# A minibinder against a Streptomycetaceae PASTA domain protein

The target is a PASTA domain-containing protein from Streptomycetaceae, and this sequence may be only part of it: MPSFVGQGLQTAQDGAQEAGYFNLASSDSLGRGRMQILDRDWQVCFQDPAPGHASTDTKVTFGVVKIEENCPPAPISSDVPSASNNNPTPNVIGKSANVARAAFPSNASVRSQDVSGSGRAVLVESNWQVCTQTPAGGSPYNGQPVLLGVVKFGESCP

The starting design is a 65-residue minibinder: DLRVLQEEEIEGVPVRVYRTRSGRLVLAWRDDGAYYAPVPSPNPENIRFPSRRAFERYLRRVLAQ

The two are predicted to dock like this:
């Protein structure tokens, strides 16, 4: 298993395949759940397994950020406790809209609405952060429709 | 076989949108000769497939769900 940390993601994935590792995945190290659509726009901050001994049939996962971003000291988790009956509604304030959606059952009605006052459509959920949620975090969850008030990352919540 | 619901351009890449039998949306795209699809999870991941055959096998399996 070679070392790929500090390389561009495209180069790292090509290098891994040249070394015989074909079970490859990447994920957002800032915990926003962003897709690596164009892998040459991303850089490798973390790798699993670490450099050293690894079977070539092992899964290789790259933790990445955009090339203009700084690597965090450790991967930021996108994990949120899942909502279900008899569990409290998770608090998803500050999460990206896609991470927030994943905290609710797959059959839940989850809607995101731009609350900046600009009336924009929420198309790429990973670009939007949650400012408000209904039902409130900590309240009982009984399968109610979920409404997320969102703005883009970098904007202030109203 | 693999019926594309729609195609959207994201970051300059044409991303194909598919629908599973259960009605869930699945994204997939091709760039620089490689094939990609995200796997929905609490920790979402993008898969880079080793070949077109592996990619199509994955799509058939997921879309049948």
């Amino acid at each position: 298993m070679p070392s790929f940390v500090g390389q561009g993601l495209q180069t790292a994935q090509d290098g891994a395949q040249e070394a015989g590792y074909f079970n490859l995945a990447s994920s957002d190290s800032l915990g926003r759940g962003r897709m690596q659509i164009l892998d040459r726009d991303w850089q490798v901050c973390f790798q699993d397994p670490a450099p050293g001994h690894a079977s070539t049939d092992t899964k290789v996962t790259f933790g990445v950020v955009k090339i203009e971003e700084n690597c965090p000291p450790a991967p930021i988790s996108s994990d949120v406790p899942s909502a279900s009956n008899n569990n409290p509604t998770p608090n998803v304030i500050g999460k990206s809209a896609n991470v927030a959606r994943a905290a609710f059952p797959s059959n839940a009605s989850v809607r995101s609405q731009d609350v900046s006052g600009s009336g924009r459509a929420v198309l790429v959920e990973s670009n939007w952060q949650v400012c408000t949620q209904t039902p409130a975090g900590g309240s009982p969850y009984n399968g109610q429709p979920v409404l997320l008030g969102v703005v883009k990352f970098g904007e202030s919540c109203p | 076989d693999l019926r594309v619901l729609q195609e959207e351009e994201i970051e300059g890449v044409p991303v194909r949108v598919y629908r599973t039998r259960s009605g869930r949306l699945v994204l997939a795209w091709r760039d620089d000769g490689a094939y990609y699809a995200p796997v929905p999870s609490p920790n979402p991941e993008n898969i880079r497939f080793p070949s077109r055959r592996a990619f199509e096998r994955y799509l058939r399996r997921v879309l049948a769900q």

The site on the target includes a strand from L24 to S27, a loop carrying M35, Q36, I37 and L38, and another loop carrying L123 and V124. Helices contribute polar residues such as Q13, D14, D39, R40 and D41.

All structures here are computed, and whether a swap raises or lowers binding is a prediction that no experiment has checked. Each mutant is made from, and compared with, the best design so far, called the parent.

## The strand pairing and its surroundings

The first mutant combines E45Q and P50A. In the binder's fifth strand, E45 lies against target A25 and forms a salt bridge with target K59, while loop residue P50 rests on target F22. The mutant scores far below the parent and cannot be placed reliably on the target. Losing either the charge pair or proline's contact with the aromatic ring could be responsible.

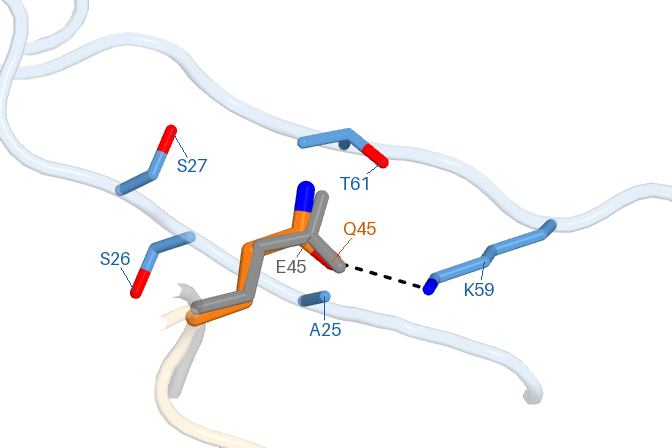
E45Q is shown with target A25, S26, S27, K59 and T61, with the old side chain gray, the new one orange and the target's residues blue. Dashes in these pictures mark polar contacts in a single prediction; the text counts only contacts that most of the models share.

Next come W29Y and N43D. Binder W29, in the third strand, contacts target M35 and I37 and hydrogen-bonds to the I37 backbone; binder N43, in a loop, grazes target S78. The pair is predicted to diminish binding sharply, and no convincing complex emerges. Tyrosine may be unable to reproduce the indole's hydrogen-bond geometry, though the added charge could also matter.

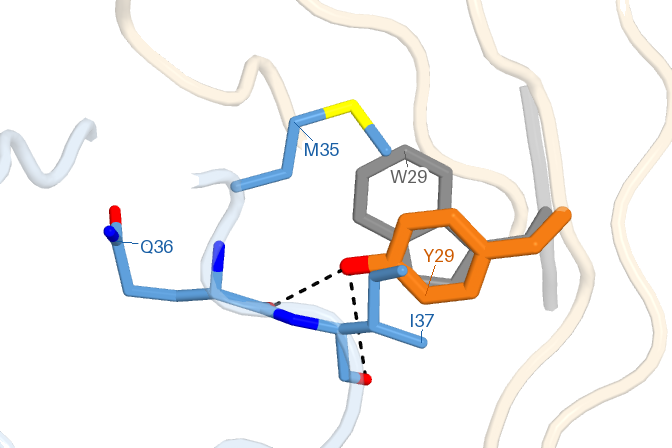
W29Y is shown with target M35, Q36 and I37.

D32E is paired with R48N. Binder loop residue D32 hydrogen-bonds to target Q10. R48, in the fifth strand, lies along target Q13, forms a salt bridge with target D14, hydrogen-bonds to target Q17 and pairs backbones with target L24. This mutant scores far below the parent, with no dependable binding mode. Asparagine lacks arginine's reach and charge, a plausible cause that cannot be separated from D32E.

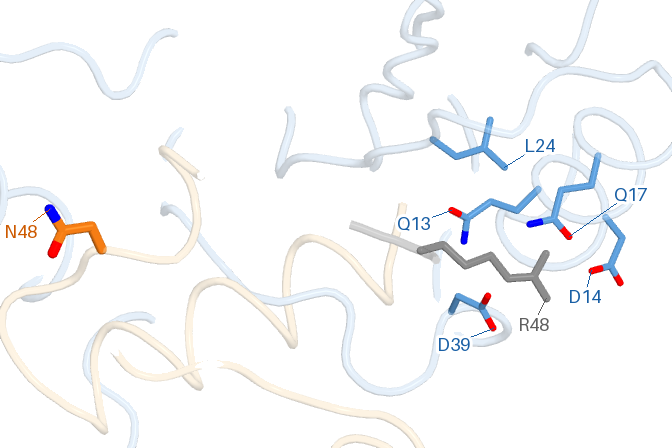
R48N, laid onto the parent's pose, is shown with target Q13, D14, Q17, L24 and D39.

I47H changes a fifth-strand residue that only brushes target L24 and A25. Predicted binding falls steeply, and the binder's placement becomes uncertain. Such light contacts do not explain this; perhaps the β-branched isoleucine keeps the strand in shape.

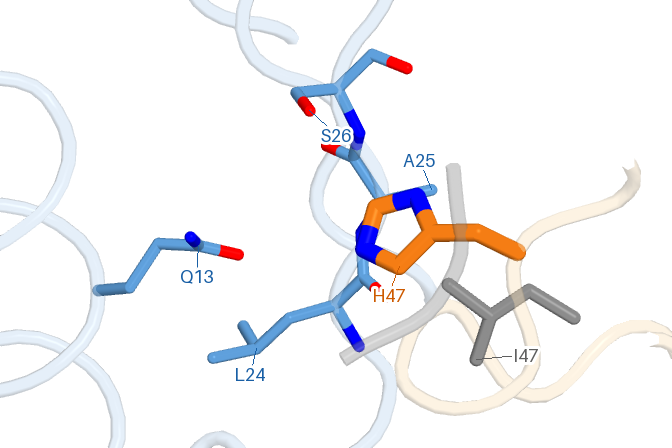
I47H, laid onto the parent's pose, is shown with target Q13, L24, A25 and S26.

## The M35 loop and its polar flanks

Another mutant carries E11Q and V15N. Binder loop residue E11 touches target I37 and forms a salt bridge with target K66, close to the like charge of target D41. V15, in the binder's second strand, skims target I37. The mutant scores below the parent. Q11 keeps only a faint contact with I37, N15 has no steady partner, and binder L27 leaves target M35, although hydrogen bonds appear elsewhere. Looser packing on the target loop may be the cost.

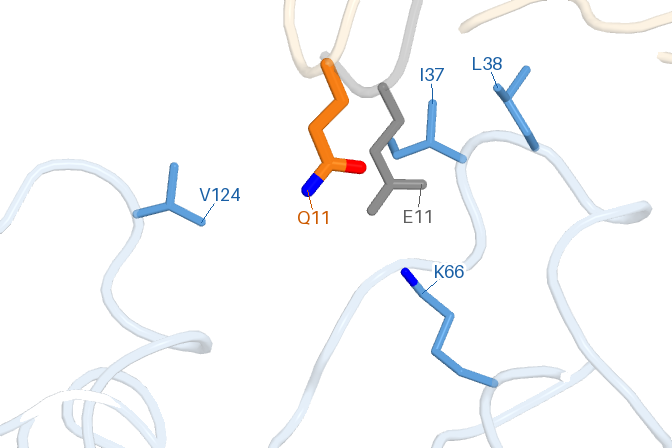
E11Q is shown with target I37, L38, K66 and V124.

R48M, on its own, replaces the arginine that engages target Q13, D14, Q17 and L24. It is predicted to diminish binding greatly, leaving no trustworthy pose. Methionine is long but neutral, so this result and the asparagine one suggest that the charged head matters, probably through target D14.

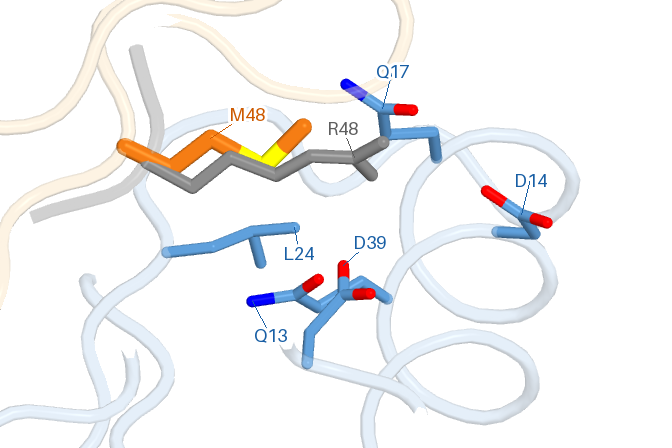
R48M is shown with target Q13, D14, Q17, L24 and D39.

P38N and P44G replace two prolines. Binder P38, in the fourth strand, sits against target M35, and loop residue P44 lightly touches target S26, S27, G33 and S78. The mutant scores above the parent, and both swaps are carried forward. N38 still meets M35, G44 grazes S27, and the backbone of binder P40 gains a hydrogen bond to target N98. Binder E11 loses its salt bridge, and binder W29 and N46 leave target M35. Removing a proline may let the backbone settle better, but neither swap can be credited alone.

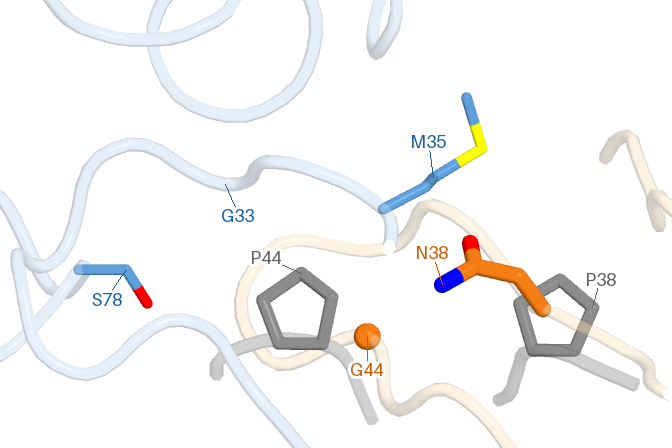
P44G and P38N are shown with target G33, M35 and S78.

N46E alters a fifth-strand residue that pairs backbones with target S26 and nestles against target Q36, hydrogen-bonding to its backbone. The result scores far below the new parent and has no well-defined position on the target. Glutamate is longer and its side chain cannot donate a hydrogen bond, which probably suits this spot poorly.

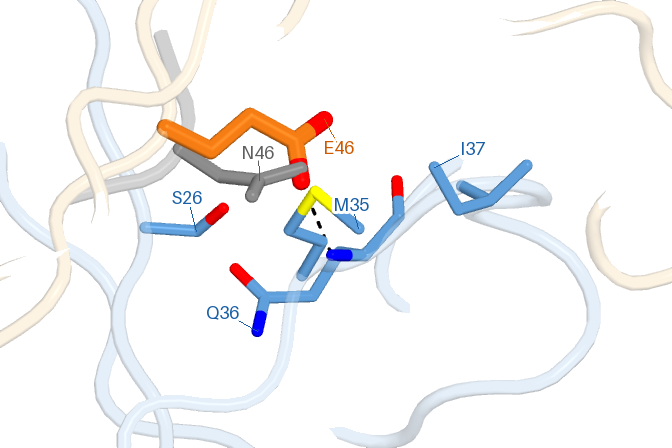
N46E is shown with target S26, M35, Q36 and I37.

E11L removes the binder's acid from beside target I37 and D41. The swap is predicted to diminish binding severely, and the complex is no longer modelled with confidence. Any relief of repulsion is apparently outweighed; the binder's loop may need a polar residue here.

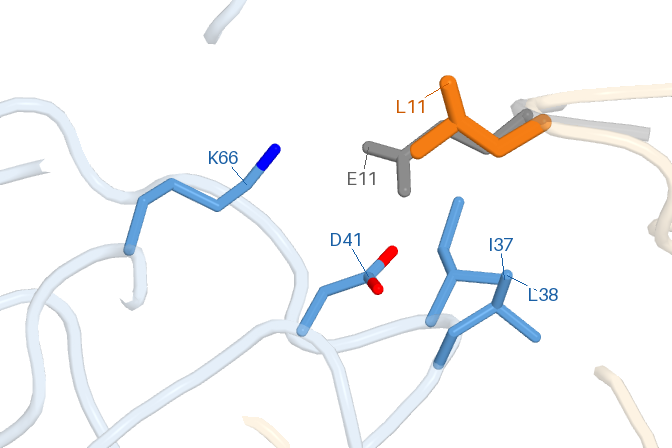
E11L is shown with target I37, L38, D41 and K66.

V15M comes with P40Y. Binder V15 is in marginal contact with target I37, and loop residue P40 has its backbone bond to target N98. Together the swaps score far below the parent. The binder shifts, bringing M15 onto target L38 and Y40 onto target M35, I37 and V124, while binder V13 and L27 lose packing on those last residues. The larger side chains seem to displace an existing fit.

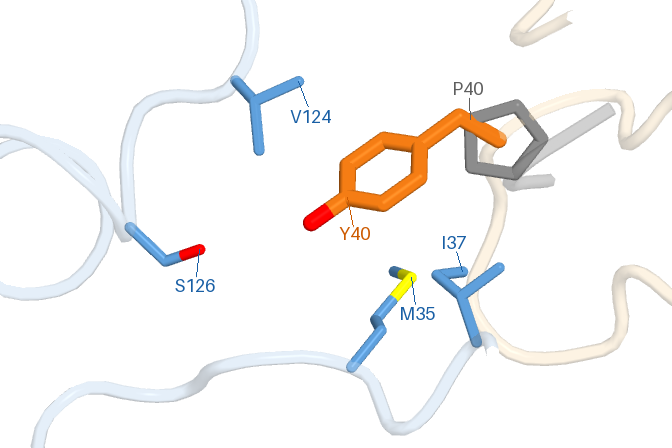
P40Y is shown with target M35, I37, V124 and S126, with the old binder laid onto the new pose.

## Beside target D39 and R40

Y36A trims a fourth-strand tyrosine that leans on target D39 and hydrogen-bonds to it. The mutant scores about level with the parent, which is retained. A36 makes no lasting contact, but binder D31 and R48 both pick up interactions with target D39, which may compensate.

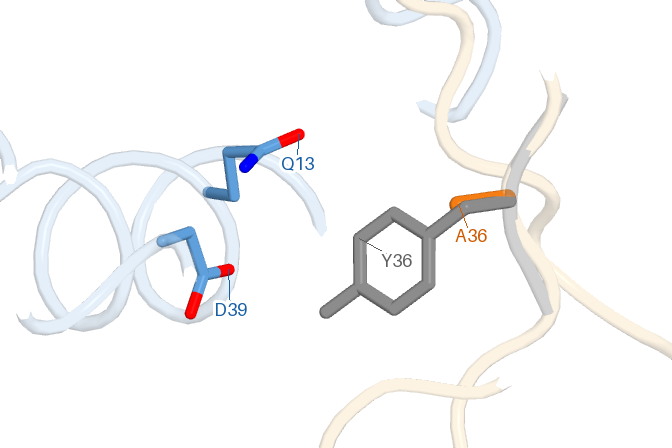
Y36A is shown with target Q13 and D39.

D31Y replaces a third-strand aspartate that forms a salt bridge with target R40 but lies near the acidic target D39. It is predicted to boost binding, and this mutant becomes the parent. Y31 lies against target L38 and R40. Removing the repulsion and laying a ring over those side chains probably outweighs the lost salt bridge. Binder R48 also loses its bond to target Q17, so that bond looks dispensable.

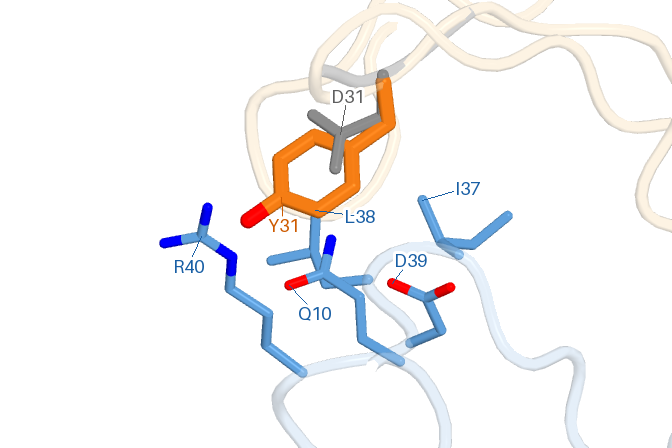
D31Y is shown with target Q10, I37, L38, D39 and R40.

## Across the sheet, from target L123 to D39

L27V shortens a third-strand residue that contacts target M35 and V124. The mutant scores above the parent and takes its place. V27 keeps both partners, while binder V13 gains target L38 and binder L25 gains target L123. Valine is compact and favors strands, so it may let the sheet sit closer.

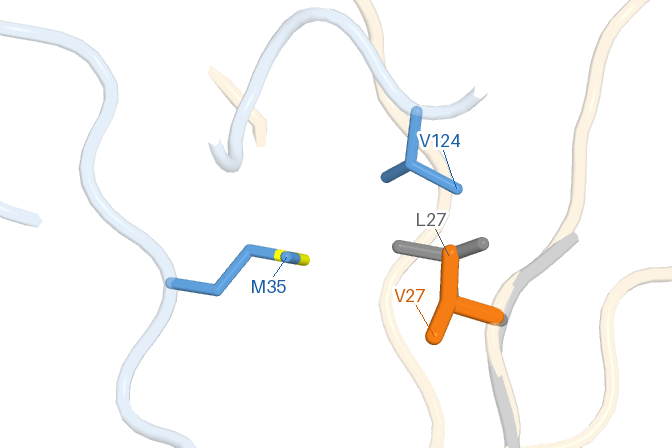
L27V is shown with target M35 and V124.

On the same strand, L25R puts a charge where leucine meets target L123. Predicted binding diminishes. R25 finds no stable partner, and binder Q6, I10 and V17 lose contact with target L123, N127 and V124, respectively. A long, charged side chain probably unsettles this largely nonpolar patch.

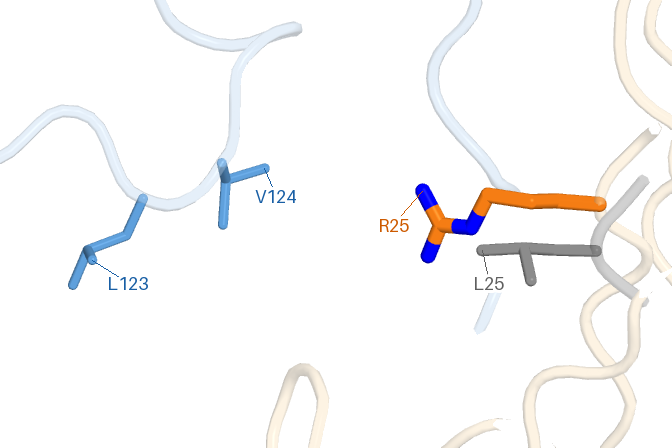
L25R is shown with target L123 and V124.

E11R reverses the binder's charge next to target I37 and D41. It scores far below the parent. R11 does form a salt bridge with D41 and touches target L38, but binder I10, V13 and V17 lose packing. Every mutant that replaces E11 fares worse, so glutamate may help position this loop, although its direct contacts do not show how.

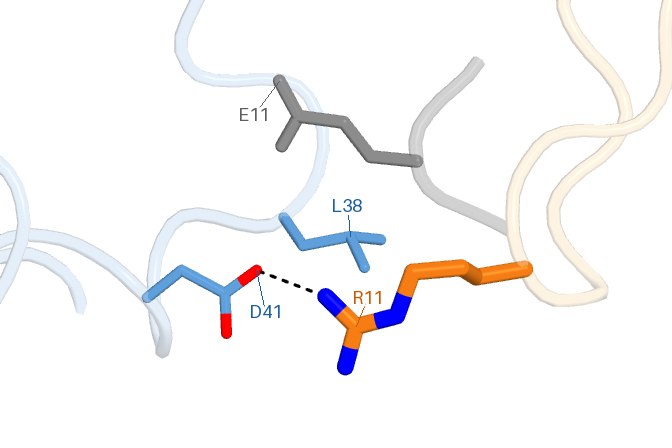
E11R is shown with target L38 and D41, with the old binder laid onto the new pose.

V13N and Y31Q introduce two amides. Binder V13, in the second strand, covers target I37 and L38; binder Y31 covers target L38 and R40 and now also hydrogen-bonds to R40. The combination is predicted to diminish binding heavily. The binder moves, and neither new residue holds a contact. Lost nonpolar cover around target L38 is a likely cause, with each swap's share unknown.

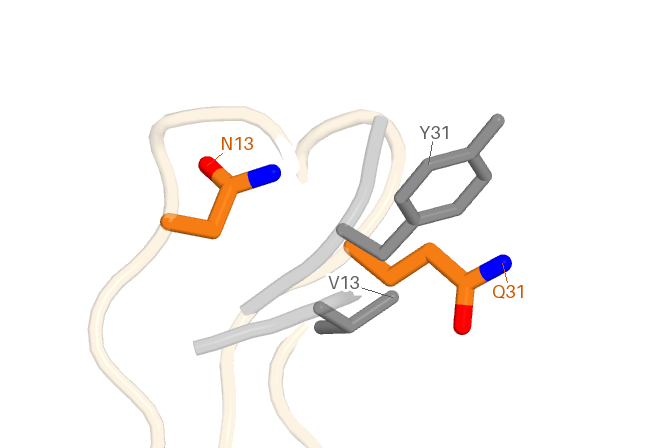
Y31Q and V13N are shown with the old binder laid onto the new pose and no target residue close enough to draw.

Y36F removes the hydroxyl from the binder tyrosine that touches and hydrogen-bonds to target D39. Predicted binding is essentially unchanged, and the parent stays. F36 still rests on D39, and binder D32 and R48 gain salt bridges to target R40 and D39, respectively. Taken with the alanine result, this suggests that neither hydroxyl nor ring is essential.

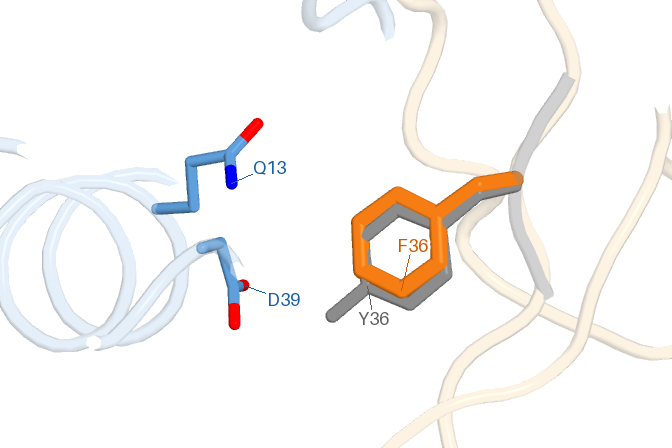
Y36F is shown with target Q13 and D39.

## The whole interface

The best design carries L27V, D31Y, P38N and P44G, scores far above the start and has a confidently predicted interface: DLRVLQEEEIEGVPVRVYRTRSGRLVVAWRYDGAYYANVPSPNGENIRFPSRRAFERYLRRVLAQ

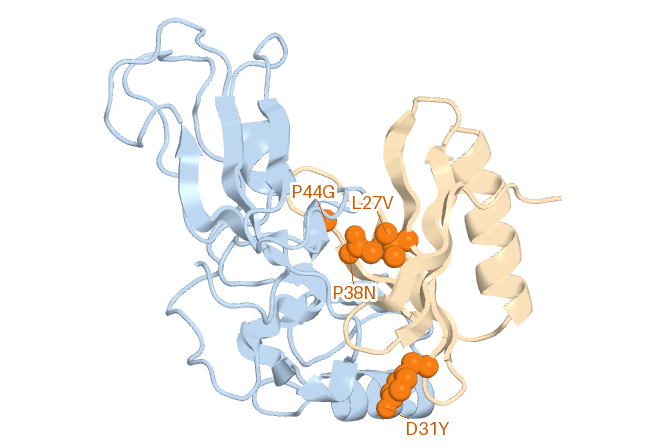
The final complex is shown with the target pale blue, the binder pale orange and the side chains that differ from the start as orange spheres.

The predictions favor a binder that pairs a strand with target L24 to S26 and lays a snug nonpolar face over target M35, I37, L38, L123 and V124. On the binder's pairing strand, they favor asparagine at 46 for the target Q36 backbone, isoleucine at 47, and arginine at 48 for target D14. On its face, they favor leucine at 25, a compact valine at 27 and tyrosine at 31, with glutamate retained in the loop at 11. Binder N38 and G44 are supported as a pair. Binder V13, W29, E45 and P50 look worth keeping, though each was changed only alongside another residue, while position 36 is tolerant.

The predictions argue against charge at binder positions 25 and 46, a neutral residue at 48, and added bulk at 15 and 40 together. They also caution against gaining a new contact, even a salt bridge, at the expense of packing across the sheet.